# An antibody Fv against a YqcC-like domain-containing protein

The starting design is an antibody Fv that meets its target, a YqcC-like domain-containing protein, mainly through CDR-H2.

Target: MSDQAEVYDELAAALRELEATMRATNLWRMEEPEARAFNSQQPFCIDTMSMPQWLRYIFIARLQILVDNRAPLPASCDVAPAVDAWLIQDGAGAQDRALMKKVVEDIDRLVTHN

Starting design: VH: QVQLQESGPGLVKPSETLSLTCTVSGFSVSGSGWHWVRQAPGKGLEWLGVIEVGVWIYYNTPFTSRLTISVDTSKNQFSLKLSSVTAADTAVYYCAREVPYYFEHWGQGTLVTVSS VL: EIVLTQSPDFQSVTPKEKVTITCRASQSVSNRLHWYQQKPDQSPKLLIKHASTLESGIPSRFSGSGSGTDFTLTINSLEAEDAATYYCQQGYIEPWTFGQGTKLEIK

Structure prediction before any mutation:
Amino acid sequence: MSDQAEVYDELAAALRELEATMRATNLWRMEEPEARAFNSQQPFCIDTMSMPQWLRYIFIARLQILVDNRAPLPASCDVAPAVDAWLIQDGAGAQDRALMKKVVEDIDRLVTHN
Amino acid sequence: QVQLQESGPGLVKPSETLSLTCTVSGFSVSGSGWHWVRQAPGKGLEWLGVIEVGVWIYYNTPFTSRLTISVDTSKNQFSLKLSSVTAADTAVYYCAREVPYYFEHWGQGTLVTVSS
Amino acid sequence: EIVLTQSPDFQSVTPKEKVTITCRASQSVSNRLHWYQQKPDQSPKLLIKHASTLESGIPSRFSGSGSGTDFTLTINSLEAEDAATYYCQQGYIEPWTFGQGTKLEIK
């Protein structure tokens, strides 16, 4: 199996792990943002939606399409620091932060180092 | 309201680097995806790539070895560098702001001619 | 890469007529198909987003329809200022692509 085929399989697994981690930390069940929420002037749309909403309805959704079509991946991905910062501001416990940071870092690494 | 303006040299020699800057007003460059699109004379539109600050950078496949897109948040600008240019890179270059998944705002475009 | 094929490439039409421009995608792009108008020496201007949603400030004579692979831009009762080249664009999967363009001339 080629290295490229393995990367897409690993990324698919990492996306499933992110969903599972979000469910385990009570971050998954969020309403889909209204269409106007995506016209935000702030990084990650932080003034119009939560980081969990952004992860579910933008980050995971877009990466899943790339994986499903074996499309080129981004040249760089560096989302984990913003996720950790948001969780600190939201008052998340250290264990939840560590779990979420790890799984997003794995995705960042897989996308960036392919 | 939101305005984008491309700037940079209009003439570039073959094998050199094409360098353009898009100045954004009325909106923070830290939000949204910021794209470069070009149009060769008499031809259609070609997507070059996108930067979303603090999230990711995508380059269209033919340009991955030659294209760099970057942001200067202090000046509210994003930039394009395209190395090793040839006459095939002669085009009008547009910067554009994405609202997922379309281009709501476009710059006026700037013609860059690659000629010896 | 998703290829968008527009039809026709060129059309000369009389003012007040209805024009239909089609865009066919080589694979499904869901509703992430958008339409732009470009006049000579100008940048593209968004007309229709998400297949059928009219952009604010665009005249109601413009409408869009379709989903998946087959999309249509309709211009009812053409005005002289509608002479332009029209492009479809998909935002479903990178690289984002445009149709080859449809040039309309008004006679």

Numbering is sequential along each chain. Binder residues are marked VH or VL, and all others belong to the target.

VH Val55 and VH Ile57 form backbone hydrogen bonds along the target's Ala75 to Asp78 stretch, while VH Trp56 nestles among Phe59, Arg62, Leu63, Pro74 and Cys77. VH Glu52 and VL Glu94 both form salt bridges with Arg62. CDR-H3 reaches Phe38 and Asn39, and CDR-L3 covers Ile65.

All structures and binding outcomes here are computed, not measured, and may be mistaken. Each mutant is compared with the parent, the best design so far.

1. VL Glu94 pairs with Arg62. What is the binding verdict on swapping it to Gln? Favorable: predicted binding is stronger, and this mutant becomes the parent. The Gln only grazes Arg62, Leu66 and Ala71, and VH Tyr101 loses its contact with Arg62. With VH Glu52 already serving that arginine, a second carboxylate may cost more to strip of water than it repays.

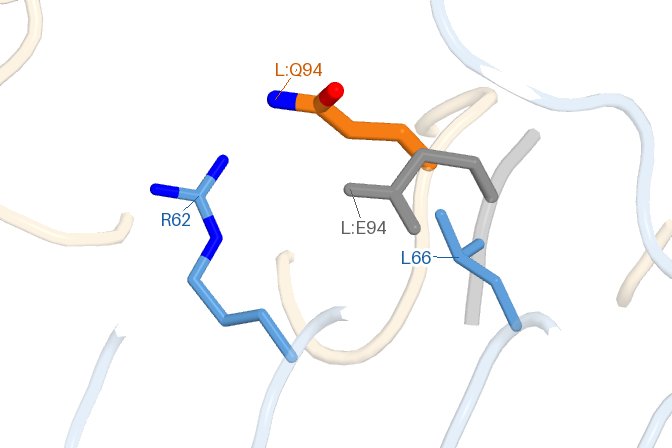
VL Glu94 (gray) to Gln (orange), with target Arg62 and Leu66 in blue. The close-ups each come from a single predicted structure, whose polar contacts are dashed; some don't hold up in repeat predictions, and the text doesn't count them.

2. VH Ile57 bonds through its backbone to Ala75 and Ser76. If built, would VH Ile57 to Tyr beat the parent? Probably not; it is predicted to fall far short. The Ser76 bond goes, as do the contacts of VH Tyr59 with Ala75 and VL Ile93 with Leu66, although CDR-H1 gains contacts at Asn39 and Gln41. Beta-branched Ile may better support the strand pairing.

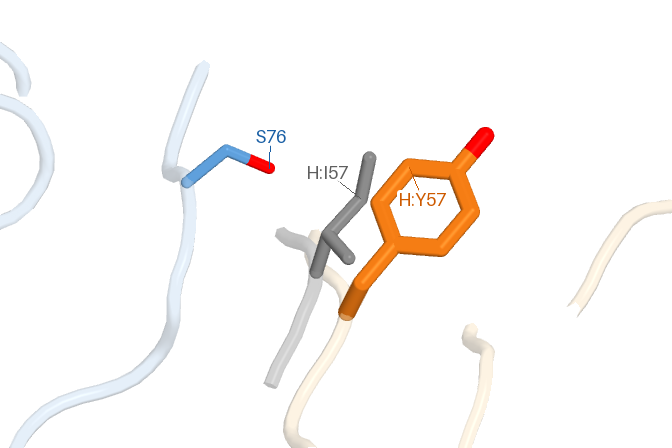
VH Ile57 to Tyr, beside target Ser76.

3. VL Tyr92 rests on Ile65. Is swapping it to Trp a good or bad idea for binding? Bad: modelled binding drops sharply. Trp still meets Ile65 and VH Ile57 gains a backbone bond to Ser76, but VL Ile93 leaves Leu66. The larger ring may unsettle CDR-L3.

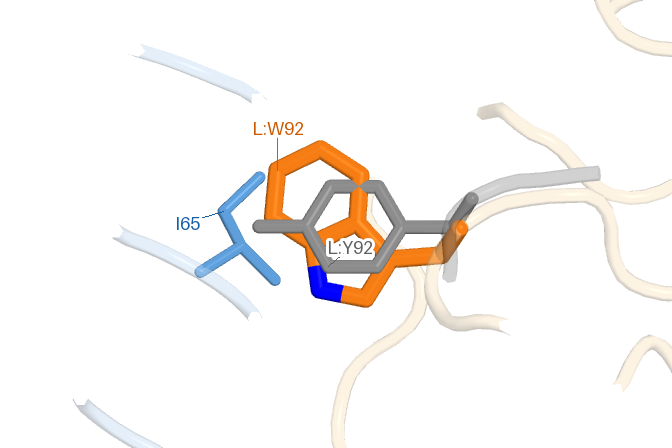
VL Tyr92 to Trp, beside target Ile65.

4. VH Val55 touches Phe44, Trp54 and Val79 and shares a backbone bond with Asp78. What is the verdict on VH Val55 to Gly? Unfavorable: predicted binding is much weaker. The mutant cannot be placed reliably on the target, so its contacts are unknown. Gly probably leaves a hydrophobic patch unfilled and loosens the loop.

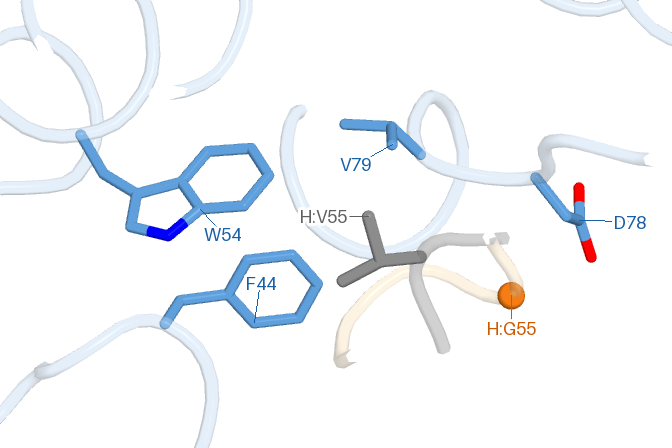
VH Val55 to Gly, with target Phe44, Trp54, Asp78 and Val79.

5. VH Tyr58 lies along Pro72, Leu73 and Pro74 and hydrogen-bonds to the Pro72 backbone. Would a swap to Phe outdo the parent? Probably not; weaker binding is expected. The ring keeps its packing, but the hydrogen bond goes with the hydroxyl, which is the likely cost. VL Pro95 picks up Pro72, while VL Ile93 loses Leu66.

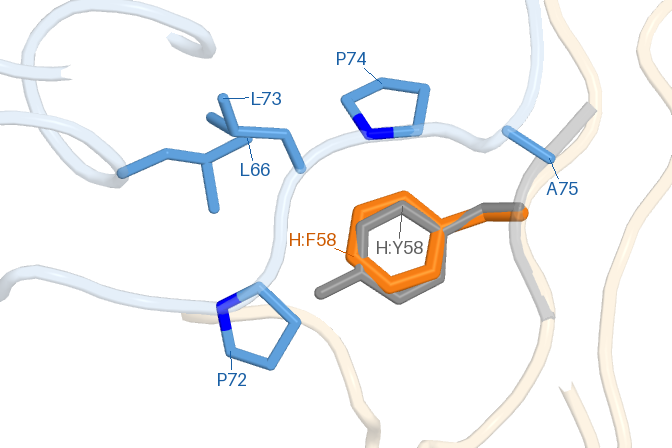
VH Tyr58 to Phe, with target Leu66 and Pro72 through Ala75.

6. VH Tyr59 sits against Ala75. Does swapping it to Leu help or hurt? It hurts: computed affinity falls. Leu touches Ala75 too, so the contacts do not explain the difference.

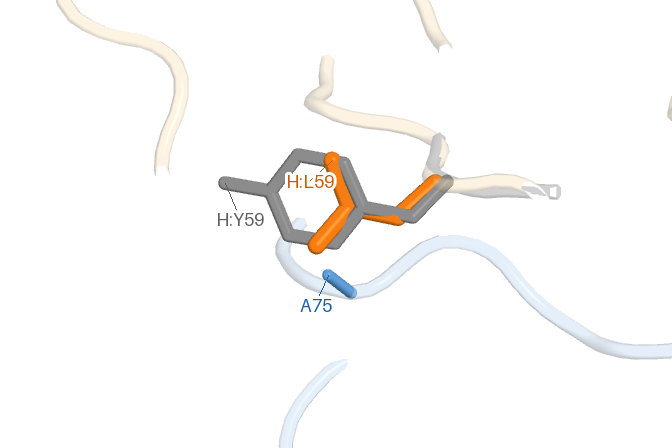
VH Tyr59 to Leu, beside target Ala75.

7. VH Pro100 only brushes Phe38, Asn39 and Ser40. How does VH Pro100 to Asn fare? Well: predicted binding strengthens, and the swap joins the parent. Asn settles against Phe38 and hydrogen-bonds to Asn39. Its small amide seems suited to a spot with a polar partner, to which a proline side chain cannot bond.

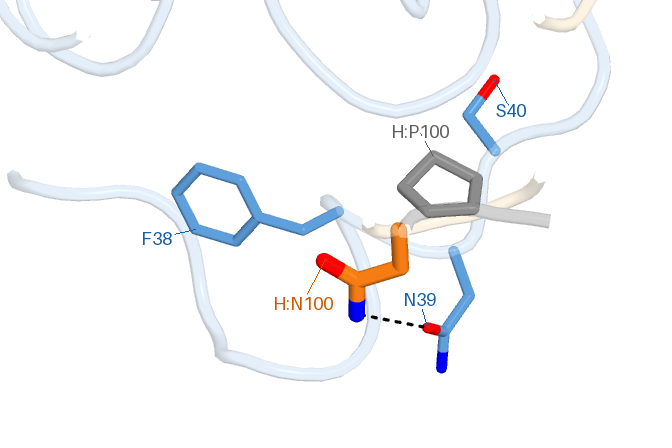
VH Pro100 to Asn, with target Phe38, Asn39 and Ser40.

8. VL Gln27 hydrogen-bonds to Asn69. Would VL Gln27 to Leu bind better than the parent? Probably not; they are predicted to be about even, and Gln stays. Leu makes only glancing contact with Asn69. The lost bond may be worth little because water can replace it.

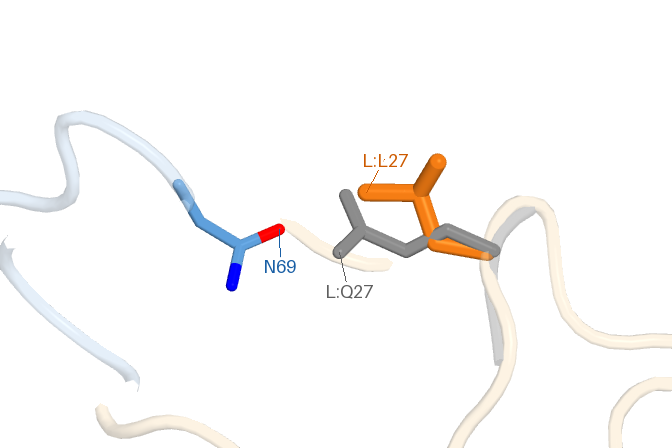
VL Gln27 to Leu, beside target Asn69.

9. VH Glu52 holds the remaining salt bridge to Arg62. Is swapping it to Thr a good or bad move? Bad: expected binding drops steeply. Thr finds no lasting contact, and VL Ile93 slips off Leu66 and Ala71. A short, neutral side chain presumably leaves Arg62 without a countercharge.

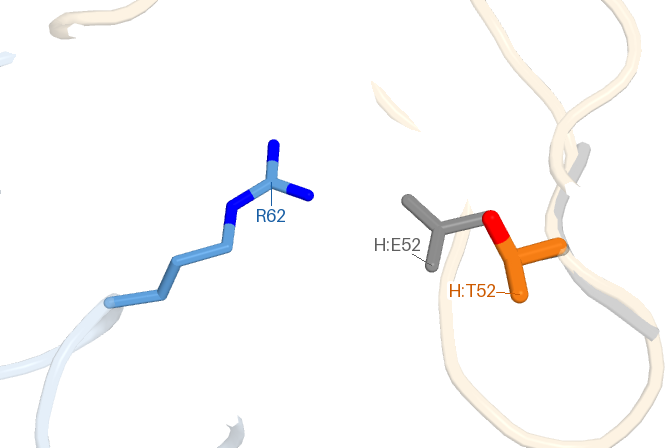
VH Glu52 to Thr, with target Arg62.

10. VH Tyr58 supplies both packing and a hydrogen bond at the Pro72 to Pro74 loop. What is the verdict on swapping it to Gln? Unfavorable: modelled binding is far weaker. Gln keeps the Pro72 bond but packs only against Pro74. VL Ile93 loses Leu66 and Ala71, though VH Ile57 gains a backbone bond to Ser76. The hydrogen bond apparently cannot make up for the missing ring.

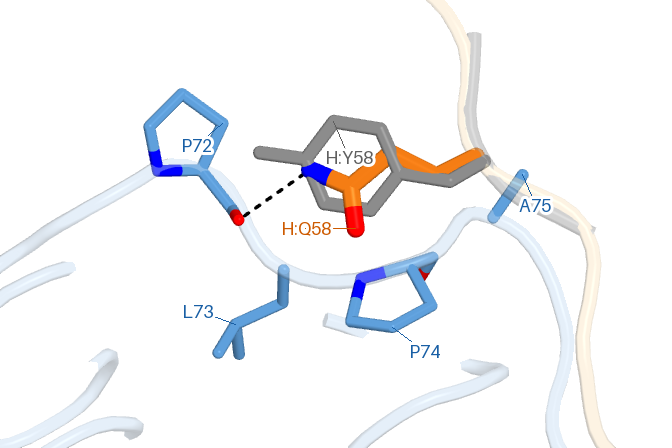
VH Tyr58 to Gln, with target Pro72 through Ala75.

11. In the current parent, VH Tyr101 leans on Arg62. Would VH Tyr101 to Phe come out ahead? Probably not; it is predicted to trail badly. Phe scarcely reaches Arg62. The hydroxyl may help position the ring or suit the charged surroundings, though this modest contact change hardly explains so large a loss.

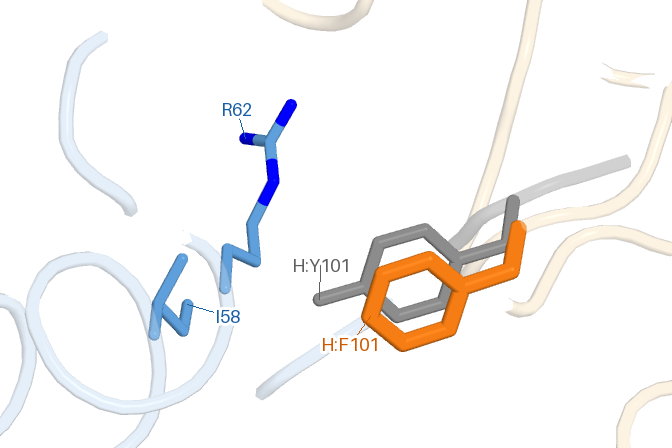
VH Tyr101 to Phe, with target Ile58 and Arg62.

12. VH Ser30 just skims Pro43. Is swapping it to Ala good or bad for binding? Neither, really: predicted binding holds about steady, and the parent keeps Ser. Ala skims Pro43 in the same way, suggesting that the hydroxyl adds little at this edge.

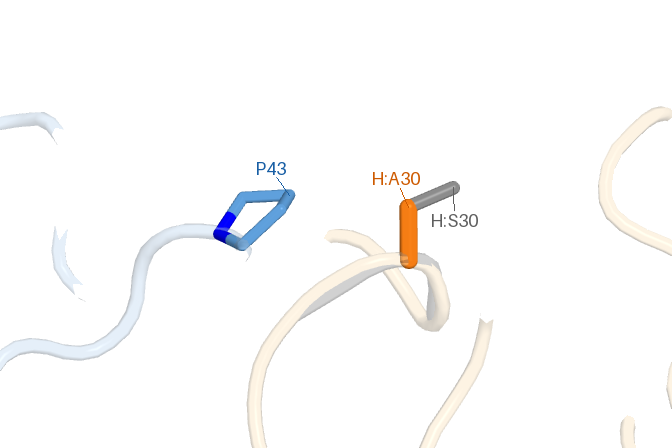
VH Ser30 to Ala, beside target Pro43.

13. VL Trp96 has no persistent contact with the target. How does VL Trp96 to Tyr turn out? Favorably: computed binding is stronger, and this mutant becomes the parent. Tyr makes no persistent contact either, so the contacts leave the gain unexplained. A smaller ring might let neighboring loops settle better.

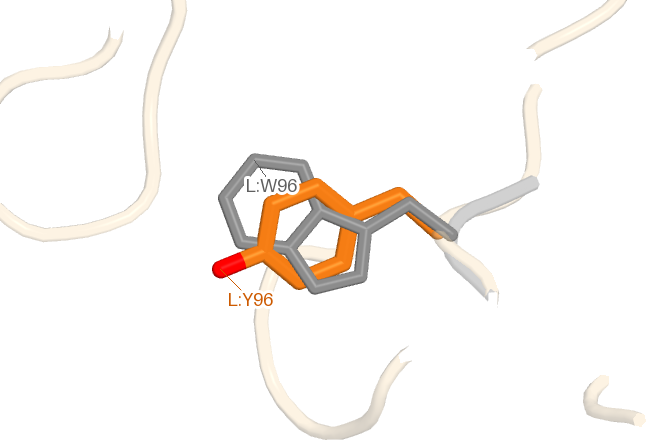
VL Trp96 to Tyr, with no target residue near enough to draw.

14. VH Asn100 touches Phe38 and bonds to Asn39. If built, would VH Asn100 to Arg beat the parent? Probably not; it is expected to bind less well. Arg keeps the Phe38 contact but loses the bond, perhaps because its polar end reaches too far.

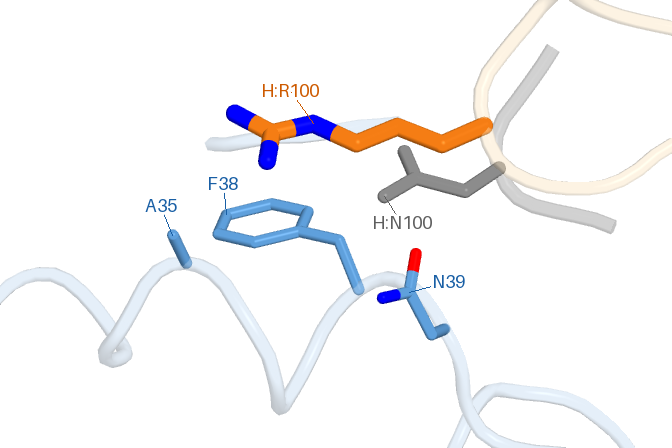
VH Asn100 to Arg, with target Ala35, Phe38 and Asn39.

15. VH Asn100 still engages Phe38 and Asn39 in the parent. Is swapping it back to Pro a good or bad idea? Bad: predicted affinity falls a long way. Pro only grazes both residues. Alongside the Arg mutant, this suggests that the packing and the hydrogen bond each contribute.

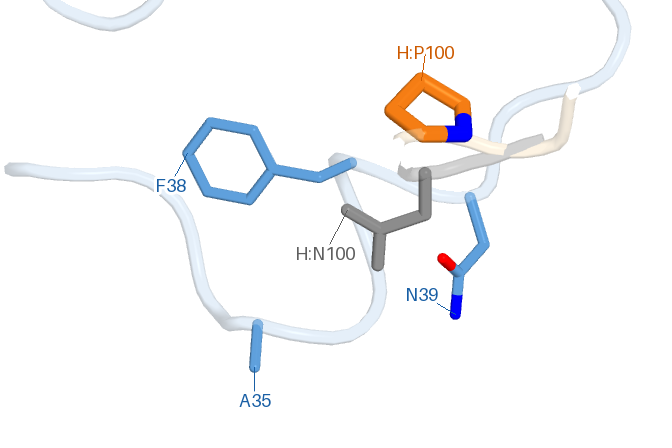
VH Asn100 to Pro, with target Ala35, Phe38 and Asn39.

16. VH Glu52 pairs its charge with Arg62. What is the verdict on swapping it to Ser? Unfavorable: modelled binding is much weaker. Ser has no stable hold on the target, although VH Tyr101 regains contact with Arg62. As with Thr, the missing salt bridge is the likely cause.

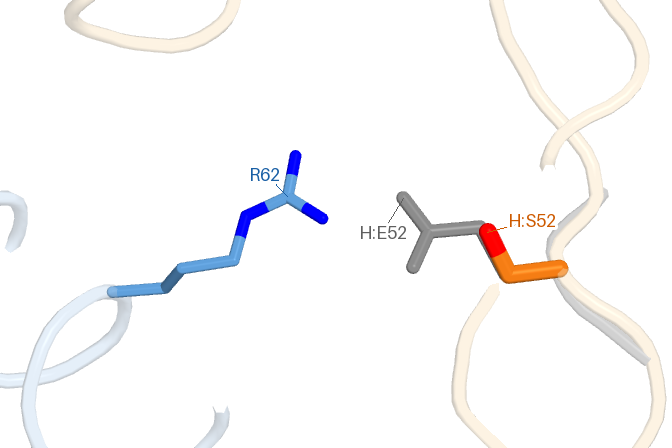
VH Glu52 to Ser, with target Arg62.

17. VH Tyr58 covers Pro72 through Pro74 and bonds to the Pro72 backbone. Would VH Tyr58 to Trp improve on the parent? Probably not; it is predicted to fall far behind. Trp contacts Leu66, Leu73 and Pro74 but gives up Pro72. VH Trp56 loses Pro74 and VL Ile93 loses Leu66, while VH Tyr101 gains Arg62 and VL Pro95 gains Pro72. The bulkier ring likely crowds its neighbors as well as forfeiting the bond.

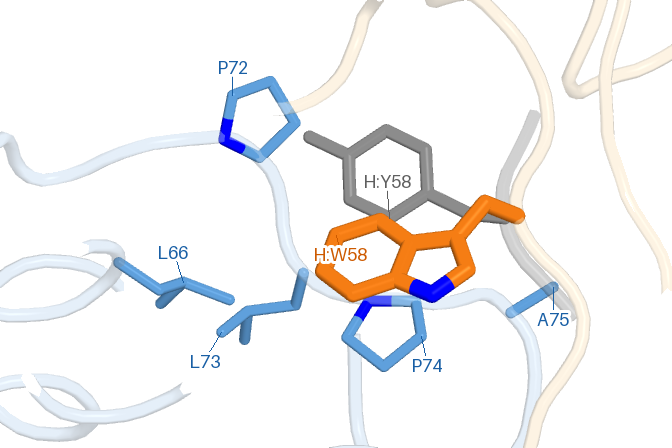
VH Tyr58 to Trp, with target Leu66 and Pro72 through Ala75.

The best design overall carries VL Glu94 to Gln, VH Pro100 to Asn and VL Trp96 to Tyr. It is predicted to bind far better than the starting design, and its interface is modelled with confidence.

Final design: VH: QVQLQESGPGLVKPSETLSLTCTVSGFSVSGSGWHWVRQAPGKGLEWLGVIEVGVWIYYNTPFTSRLTISVDTSKNQFSLKLSSVTAADTAVYYCAREVNYYFEHWGQGTLVTVSS VL: EIVLTQSPDFQSVTPKEKVTITCRASQSVSNRLHWYQQKPDQSPKLLIKHASTLESGIPSRFSGSGSGTDFTLTINSLEAEDAATYYCQQGYIQPYTFGQGTKLEIK

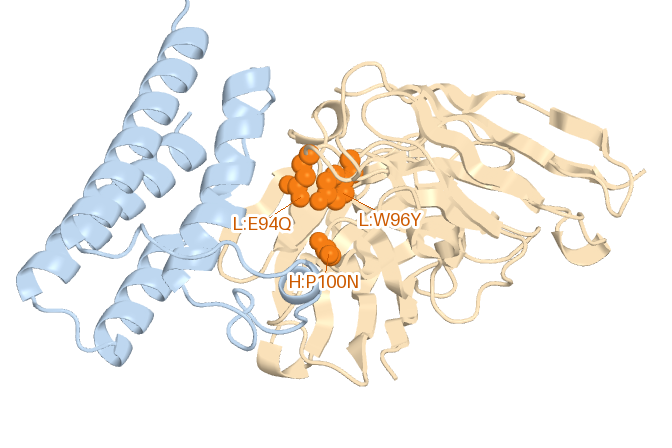
The whole final complex, with the target pale blue, the binder pale orange and the side chains that differ from the start as orange spheres.

Against this target, the predictions favor an interface built on CDR-H2, with its backbone paired along Ala75 to Asp78. They favor hydrophobic Val at VH 55 and branched Ile at VH 57. Between them, VH Trp56 packs broadly, though no swap tests it. At VH 58, Tyr alone among the residues tried provides both a ring and a bond to the Pro72 backbone.

Around Arg62, the preferred arrangement is an acid at VH 52 and neutral Gln at VL 94. Phe38 and Asn39 are best served by a small amide at VH 100. Tyr is also preferred at VH 59, VH 101, VL 92 and VL 96, for less certain reasons.

The predictions argue against removing the VH 52 charge, putting Gly at VH 55, dropping the hydroxyl at VH 58 or VH 101, or adding bulk at VH 57, VH 58 or VL 92. VL 27 and VH 30 tolerate the swaps tried, with no predicted gain.